Mutating a minibinder against a Calocera RNase III domain-containing protein

The target was an RNase III domain-containing protein from Calocera, possibly a single domain of it.

Target sequence: MSFPSLPALAPARLSQVYGHPDNAGMAQEAFNYMRISVTRWLSRFPGLASNRGQFNAIHSTLASTRQLCVYAELYGMGAKVILPPGANPDGRKSDKVLSQAFKAYAWGIYYDCGGQPALDEWIARFLDYYRQANPYTDWVIAINNFVAASSSTA

Starting binder sequence: SIEEIFGKKNPKLKKLFNYLVTKLKGRSPEERKASYPVLRVNFKRQYGFSDEEADIIIEELKKSV

A model of the two together, with the target as the first chain:
Amino acid sequence: MSFPSLPALAPARLSQVYGHPDNAGMAQEAFNYMRISVTRWLSRFPGLASNRGQFNAIHSTLASTRQLCVYAELYGMGAKVILPPGANPDGRKSDKVLSQAFKAYAWGIYYDCGGQPALDEWIARFLDYYRQANPYTDWVIAINNFVAASSSTA
Amino acid sequence: SIEEIFGKKNPKLKKLFNYLVTKLKGRSPEERKASYPVLRVNFKRQYGFSDEEADIIIEELKKSV
């Protein structure tokens, strides 16, 4: 499985989604769409889907600012962020700036690449890759334990 | 200096390092190749290592696996 590429956006859109802090509204709106995508992805794991407490804990972790900035860094988004004139360039490394860029990019996917289905497809491909590549993170271990338990109790 | 890094940031990280070596040895070369970039970002973001420190840790994992 190869690392999923970002769905392509036109250059004008890229300037908007990476334009910090003006991209904040895009990020706020798209975060709602992303939470739907994460819910749908987690619902694919039947043992987990029936365990509301664990489902909600993992969902909150996957959508957290810290986790979203991990995703943004894997895509190299820090180098693409456009800061206001005179801003400290180290701002591109902050959790807030990176997570906002990731969410704003999702906004671009939603409006330019086919709405919720396009966002769902990319998020699922990315989360599948992340789960496979990082089996040692607590939330990945938790999902894998539910998958294993479901197989043995079929 | 991997020993300096582990002593400075998190002594429990030696246990994590040994755990990761054991788990990575059980994976194919292709699976390991996919894991290293994700592990590198996690060392930086979850454990607060610098770019240089994360690179040292990843290279030591590759040598030990």

All structures here were predicted, and all outcomes were computed from them rather than measured.

1. The starting binder was the first template, meaning the best design so far, and received L20F/R45H. Binder L20 had rested on target Y136, while R45 had reached target R66, C69, V70 and K93 and formed salt bridges with E73 and D95. The design ranked lower and was set aside. F20 kept its contact, but H45 traded both salt bridges for a hydrogen bond to E73 and lost C69 and K93. A new bridge from binder R40 to E73 apparently did not compensate.

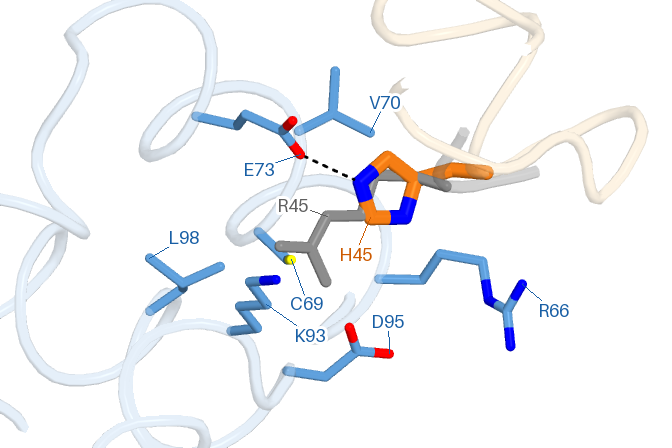
R45H near target C69, V70, E73 and D95, with the old side chain gray, the new one orange and target residues blue. Throughout, dashed lines are the polar contacts of just the one model drawn; the text follows the consensus of the predictions, so the two can differ.

2. P37I/V41A changed the binder's third helix, where P37 had grazed target L74 and V41 had lain against V70, E73 and L74. This design was superior by the score and became the template. I37 only brushed L74 and Y129, A41 kept E73 and L74, and binder A34 gained target A133. Removing proline and adding alanine may have favored a regular, closely seated helix.

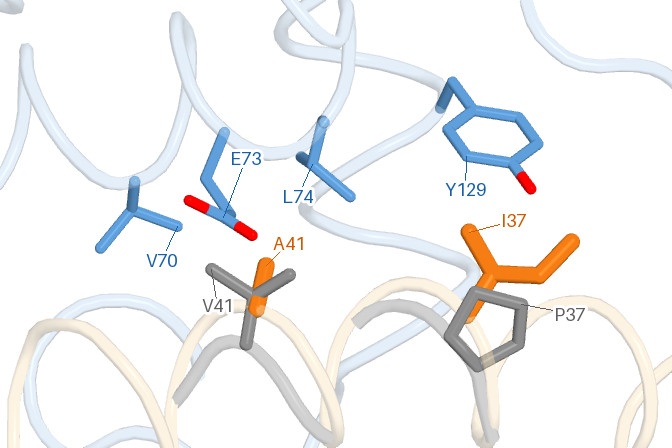
V41A and P37I beside target V70, E73, L74 and Y129.

3. In I37F/R45V/Q46L, binder I37 had brushed target L74 and Y129, R45 had engaged C69, V70, E73, K93 and D95, and Q46 had met Q67 and V70. The combination outperformed the template in silico and was carried forward. F37 nestled against target F3, L74 and Y129, V45 covered R66, C69, V70 and E73, and L46 met R66 and V70. Better nonpolar packing probably outweighed the lost polar bonds, although no mutation was tested alone.

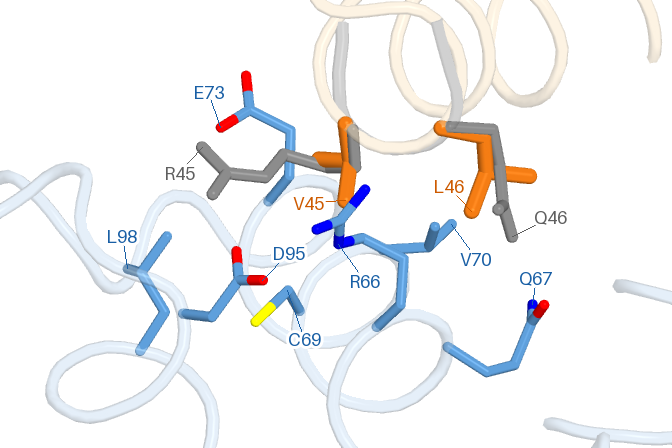
R45V and Q46L with target R66, Q67, C69, V70 and E73.

4. Before G7K/K23E/Y47E, binder K23 had leaned on target Y136, while G7 and Y47 had no stable target partner. The design ranked higher and became the template. E23 lay against target P135, binder Y19 hydrogen-bonded to that proline's backbone, and binder L16 and N42 gained Y136. Since K7 stayed off the target and E47 only skimmed Y136, the benefit may have come from neighboring residues settling differently.

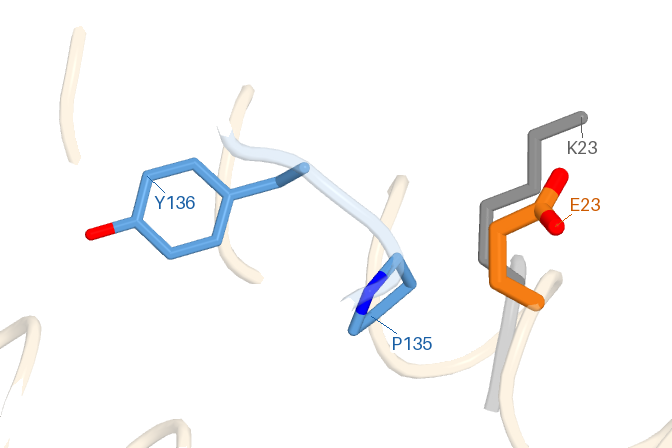
K23E next to target P135 and Y136.

5. Y19L/A34F/V38M replaced binder Y19 (on target P135 and Y136), A34 (on Y129) and V38 (among Y129, Y130, A133 and N134). The result was expected to be a much weaker binder, so design 4 remained the template. L19 lost both partners, F34 added target F3, and M38 exchanged N134 for L74. Binder F37 lost Y129 and N42 lost its bond to T137, suggesting that the added bulk disturbed the helix's fit.

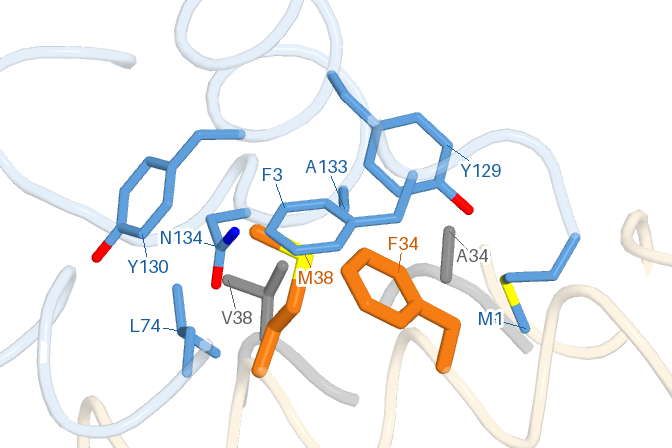
V38M and A34F among target F3, L74, Y129, Y130 and A133.

6. L20R/F37V/F43Q altered binder L20, which had touched target P135, F37, which had spanned F3, L74 and Y129, and F43, which had grazed Y136. The design was far inferior by the score. V37 scarcely reached L74 and Y129, R20 lay on Y136, Q43 had no lasting contact, and binder Y19 lost its hydrogen bond. Valine was probably too small to replace the ring, and two new polar residues may have loosened the binder's core.

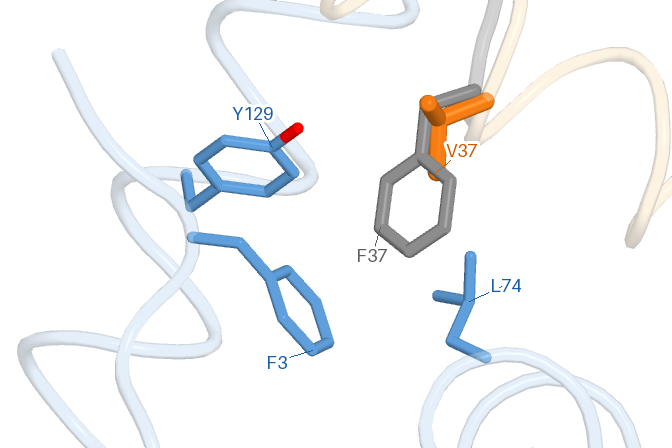
F37V facing target F3, L74 and Y129.

7. In E30R/V45A, binder E30 had no regular target partner, whereas V45 had covered R66, C69, V70 and E73. The pair was computed to be strongly unfavorable. R30 just reached target M1, and A45 retained only C69 and V70. Alanine likely underfilled this site, though that does not readily explain why binder L16, Y19 and E23 also lost contacts.

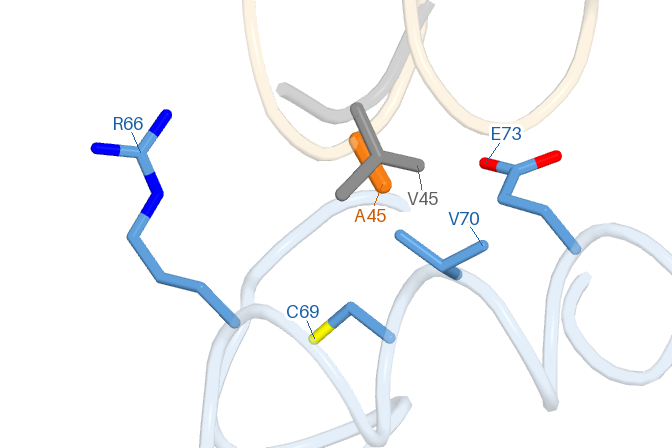
V45A against target R66, C69, V70 and E73.

8. L20A/F37Y changed the binder leucine on target P135 and the phenylalanine on F3, L74 and Y129. It underperformed the template in silico. A20 touched Y136 instead, and Y37 hydrogen-bonded to the L74 backbone but left Y129. Binder Y19 gained target I141, yet its bond to P135 disappeared, as did that from binder N42 to T137. Accommodating the hydroxyl or the smaller residue 20 may have nudged the binder out of position.

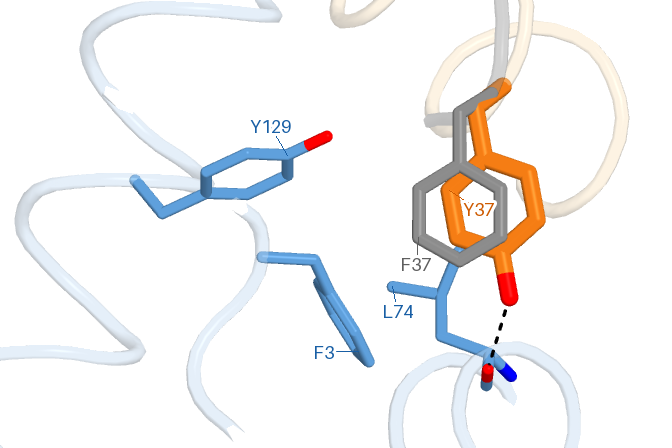
F37Y with target F3, L74 and Y129.

9. R27E/A41P/L46Y involved binder R27, which had hydrogen-bonded to the target Q132 backbone and touched P135, A41 (on E73 and L74) and L46 (on R66 and V70). The design ranked far lower. E27 bonded to Y136 instead, P41 added V70 and Y46 bonded to Q67, while the binder's second helix shed several contacts. Glutamate cannot replace arginine as a hydrogen-bond donor, and a mid-helix proline strains the backbone, so either could have contributed.

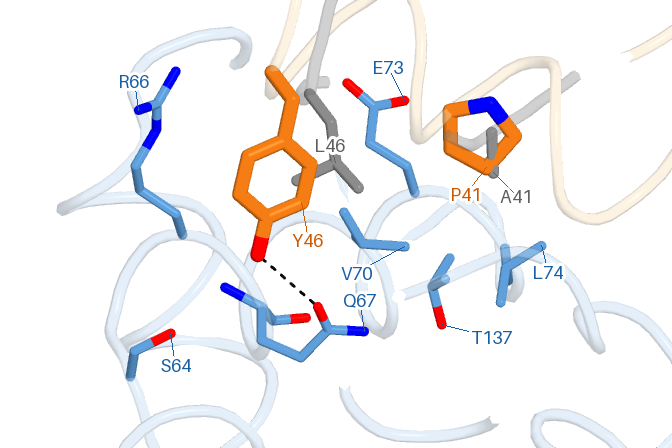
L46Y and A41P near target R66, Q67, V70, E73 and L74.

10. Before R40H/V45I/E47V, binder R40 and E47 had lightly touched target E73 and Y136, respectively, and V45 had sat on R66, C69, V70 and E73. These mutations were computed to be unfavorable. I45 kept valine's partners and added a backbone hydrogen bond to R66, but H40 and V47 had no stable contacts. Binder Y19 and N42 lost their bonds to target P135 and T137, perhaps the more important change.

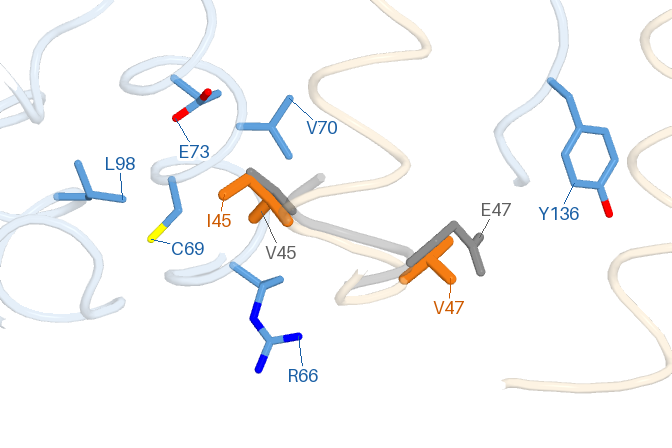
V45I and E47V with target R66, V70, E73 and Y136.

11. R27S/R40H/E47S replaced the binder loop arginine that had held target Q132 and P135, along with two residues that had skimmed E73 and Y136. By the score this design was greatly inferior. No reliable binding arrangement was predicted, so new contacts could not be assigned. Losing R27 was a plausible cause, as was losing charges that may stabilize the binder itself.

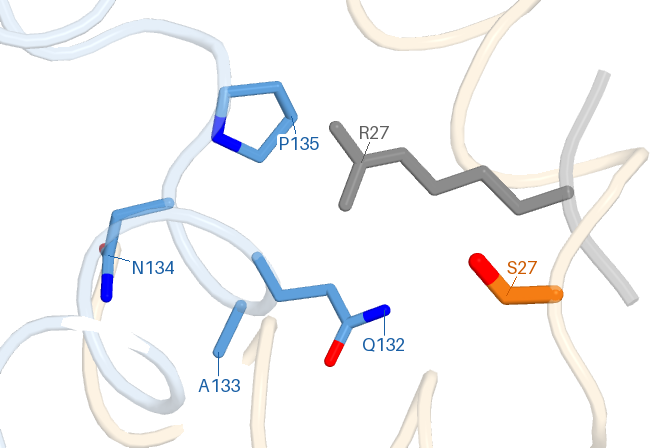
R27S alongside target Q132, A133, N134 and P135.

12. In E23V/A34F/N42Y, binder E23 had touched target P135, A34 had touched Y129, and N42 had hydrogen-bonded to Y130 and T137 while resting on Y136. The design fell far below the template in rank. Its placement on the target was too uncertain to interpret, but two aromatic rings may not have fitted where small residues had been, and tyrosine was unlikely to reproduce asparagine's bonds.

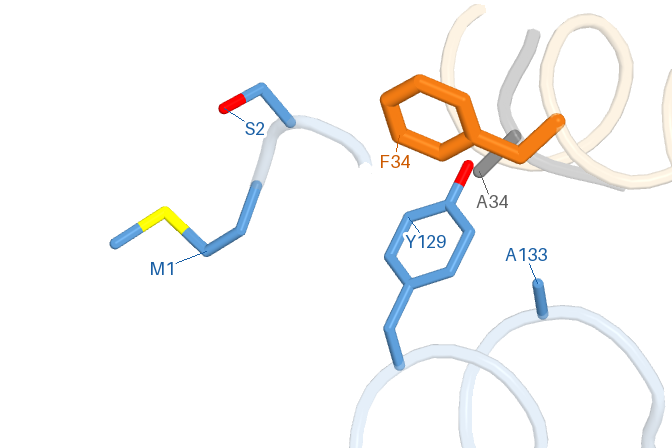
A34F near target M1, S2, Y129 and A133.

13. E23M/V38A exchanged the binder glutamate on target P135 and the valine among Y129, Y130, A133 and N134. Much weaker binding was predicted. M23 held no target residue consistently, A38 only grazed L74, A133 and N134, and binder Y19 lost its hydrogen bond. Alanine probably left a gap in the middle of the interface.

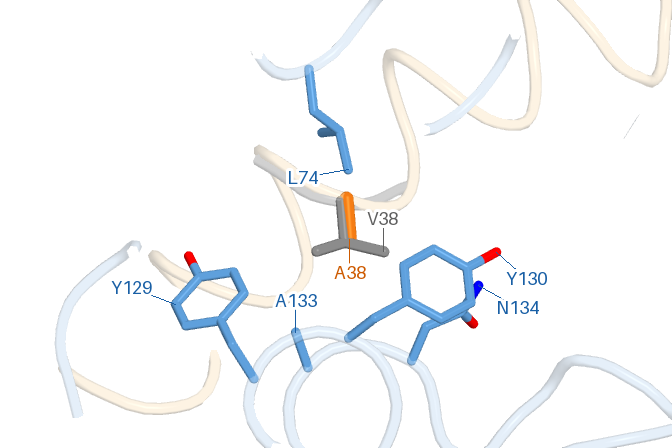
V38A amid target L74, Y129, Y130, A133 and N134.

14. Y19W/V38I/N42V changed binder Y19 and N42, which had flanked target Y136 and bonded to its neighbors, and V38, which had sat by Y129 and Y130. The design underperformed heavily in silico. The binder shifted, none of the new residues made lasting contact, and binder E23 and R27 lost P135 and Q132, respectively. The removed hydrogen bonds may have helped set its orientation.

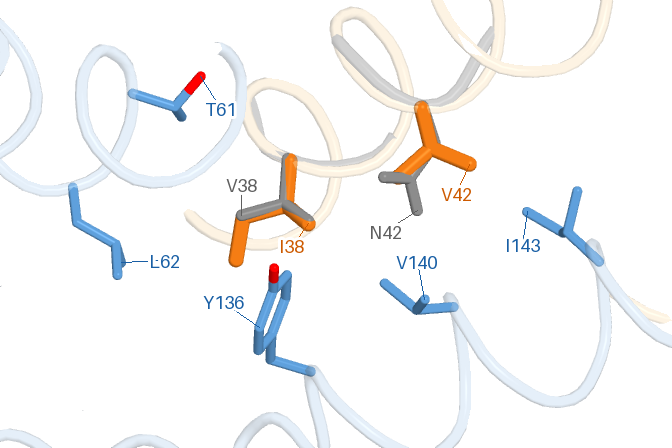
V38I and N42V near target T61, L62, Y136, V140 and I143, with the old binder laid onto the new pose.

15. For A34L/V38I/E47K, binder A34 had met target Y129, V38 had met Y129, Y130, A133 and N134, and E47 had brushed Y136. The change was computed to be highly unfavorable. L34 kept Y129, I38 swapped A133 for L74, and K47 had no stable partner. As in design 5, binder F37 lost Y129, again suggesting crowding from larger residues at 34 and 38.

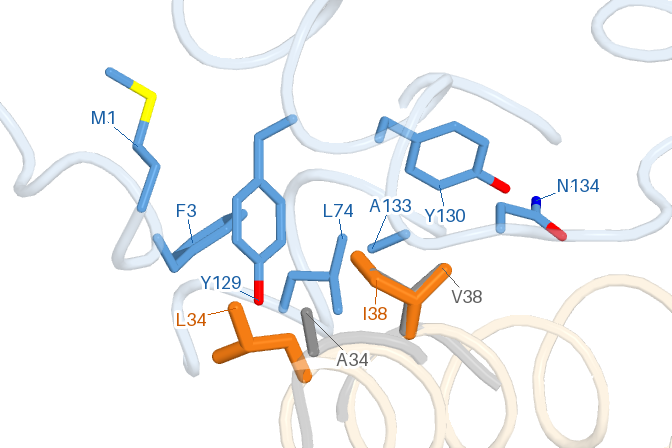
V38I and A34L with target L74, Y129, Y130, A133 and N134.

16. L16I/F37P/L46K replaced binder L16 (on target Y136), F37 (on F3, L74 and Y129) and L46 (on R66 and V70). This design ranked much lower. I16 and K46 kept those partners, with K46 also bonding to Q67, but P37 merely grazed L74. Losing the aromatic packing was the likeliest cause, although lysine's charge near target R66 may also have hurt.

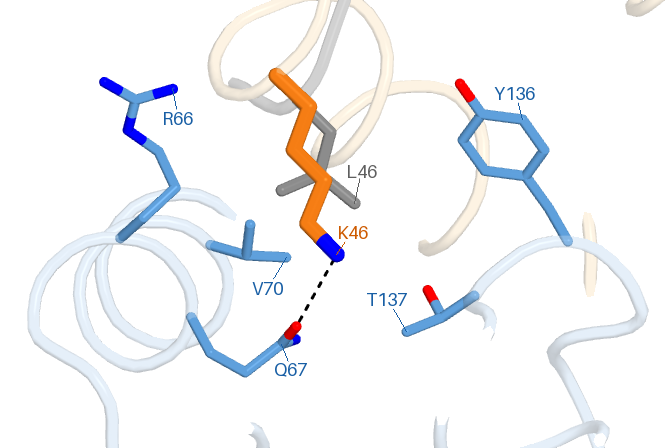
L46K beside target R66, Q67 and V70.

17. In E30W/F37Y/A41R, binder E30 had lacked a stable contact, F37 had covered target F3, L74 and Y129, and A41 had faced E73 and L74. The design was expected to be a far weaker binder. With no dependable complex predicted, contacts could not explain the result. Arginine may have been too large for position 41, despite the opposite charge of E73.

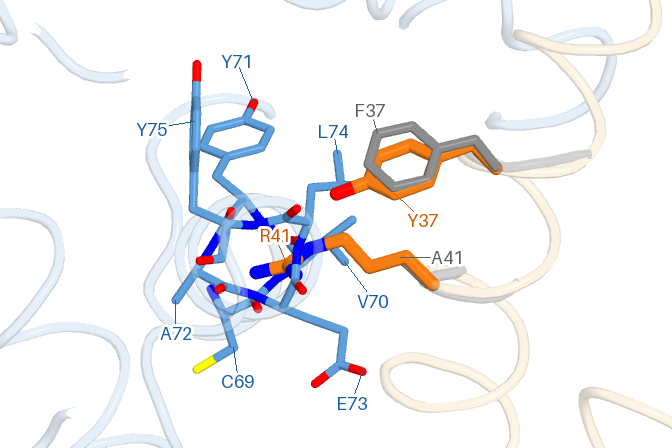
F37Y and A41R near target V70, E73 and L74, with the variant laid onto the template's pose.

The best design overall was design 4, which carried G7K/K23E/P37F/V41A/R45V/Q46L/Y47E. It ranked far higher than the starting binder, and its interface was predicted with confidence.

Final binder sequence: SIEEIFKKKNPKLKKLFNYLVTELKGRSPEERKASYFVLRANFKVLEGFSDEEADIIIEELKKSV

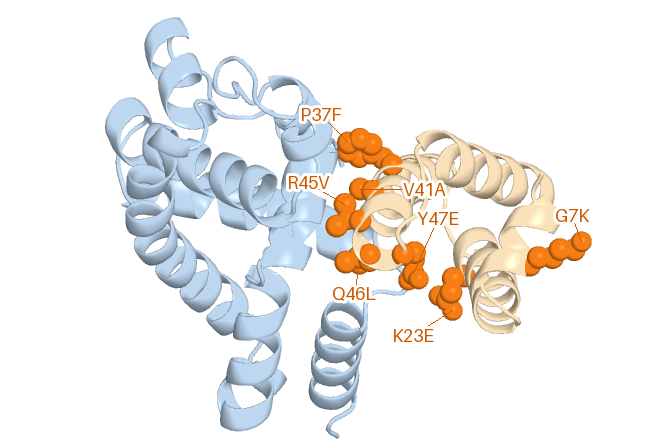
The final complex, with the target pale blue, the binder pale orange and side chains that differ from the start as orange spheres.

Because mutations always came in groups, preferences at single positions are inferences. The predictions favored a closely fitted, largely nonpolar face on the binder's third helix: phenylalanine at 37 against target F3, L74 and Y129, valine at 38 by Y130 and A133, alanines at 34 and 41, and V45 and L46 over target R66 and V70. Beside this face, binder L16, Y19, L20, E23 and L39 gathered around the target's P135 and Y136 loop. Hydrogen bonds ran from binder Y19, R27 and S35 to the target backbone and from N42 to Y130 and T137, while binder K44 formed a salt bridge with E73.

The predictions disfavored designs that enlarged 34 or 41, resized the valines at 38 or 45, replaced F37 even with tyrosine, put proline in the third helix, or gave up Y19, R27 or N42. They favored keeping both the helix packing and the grip on the target loop over gaining an extra hydrogen bond elsewhere.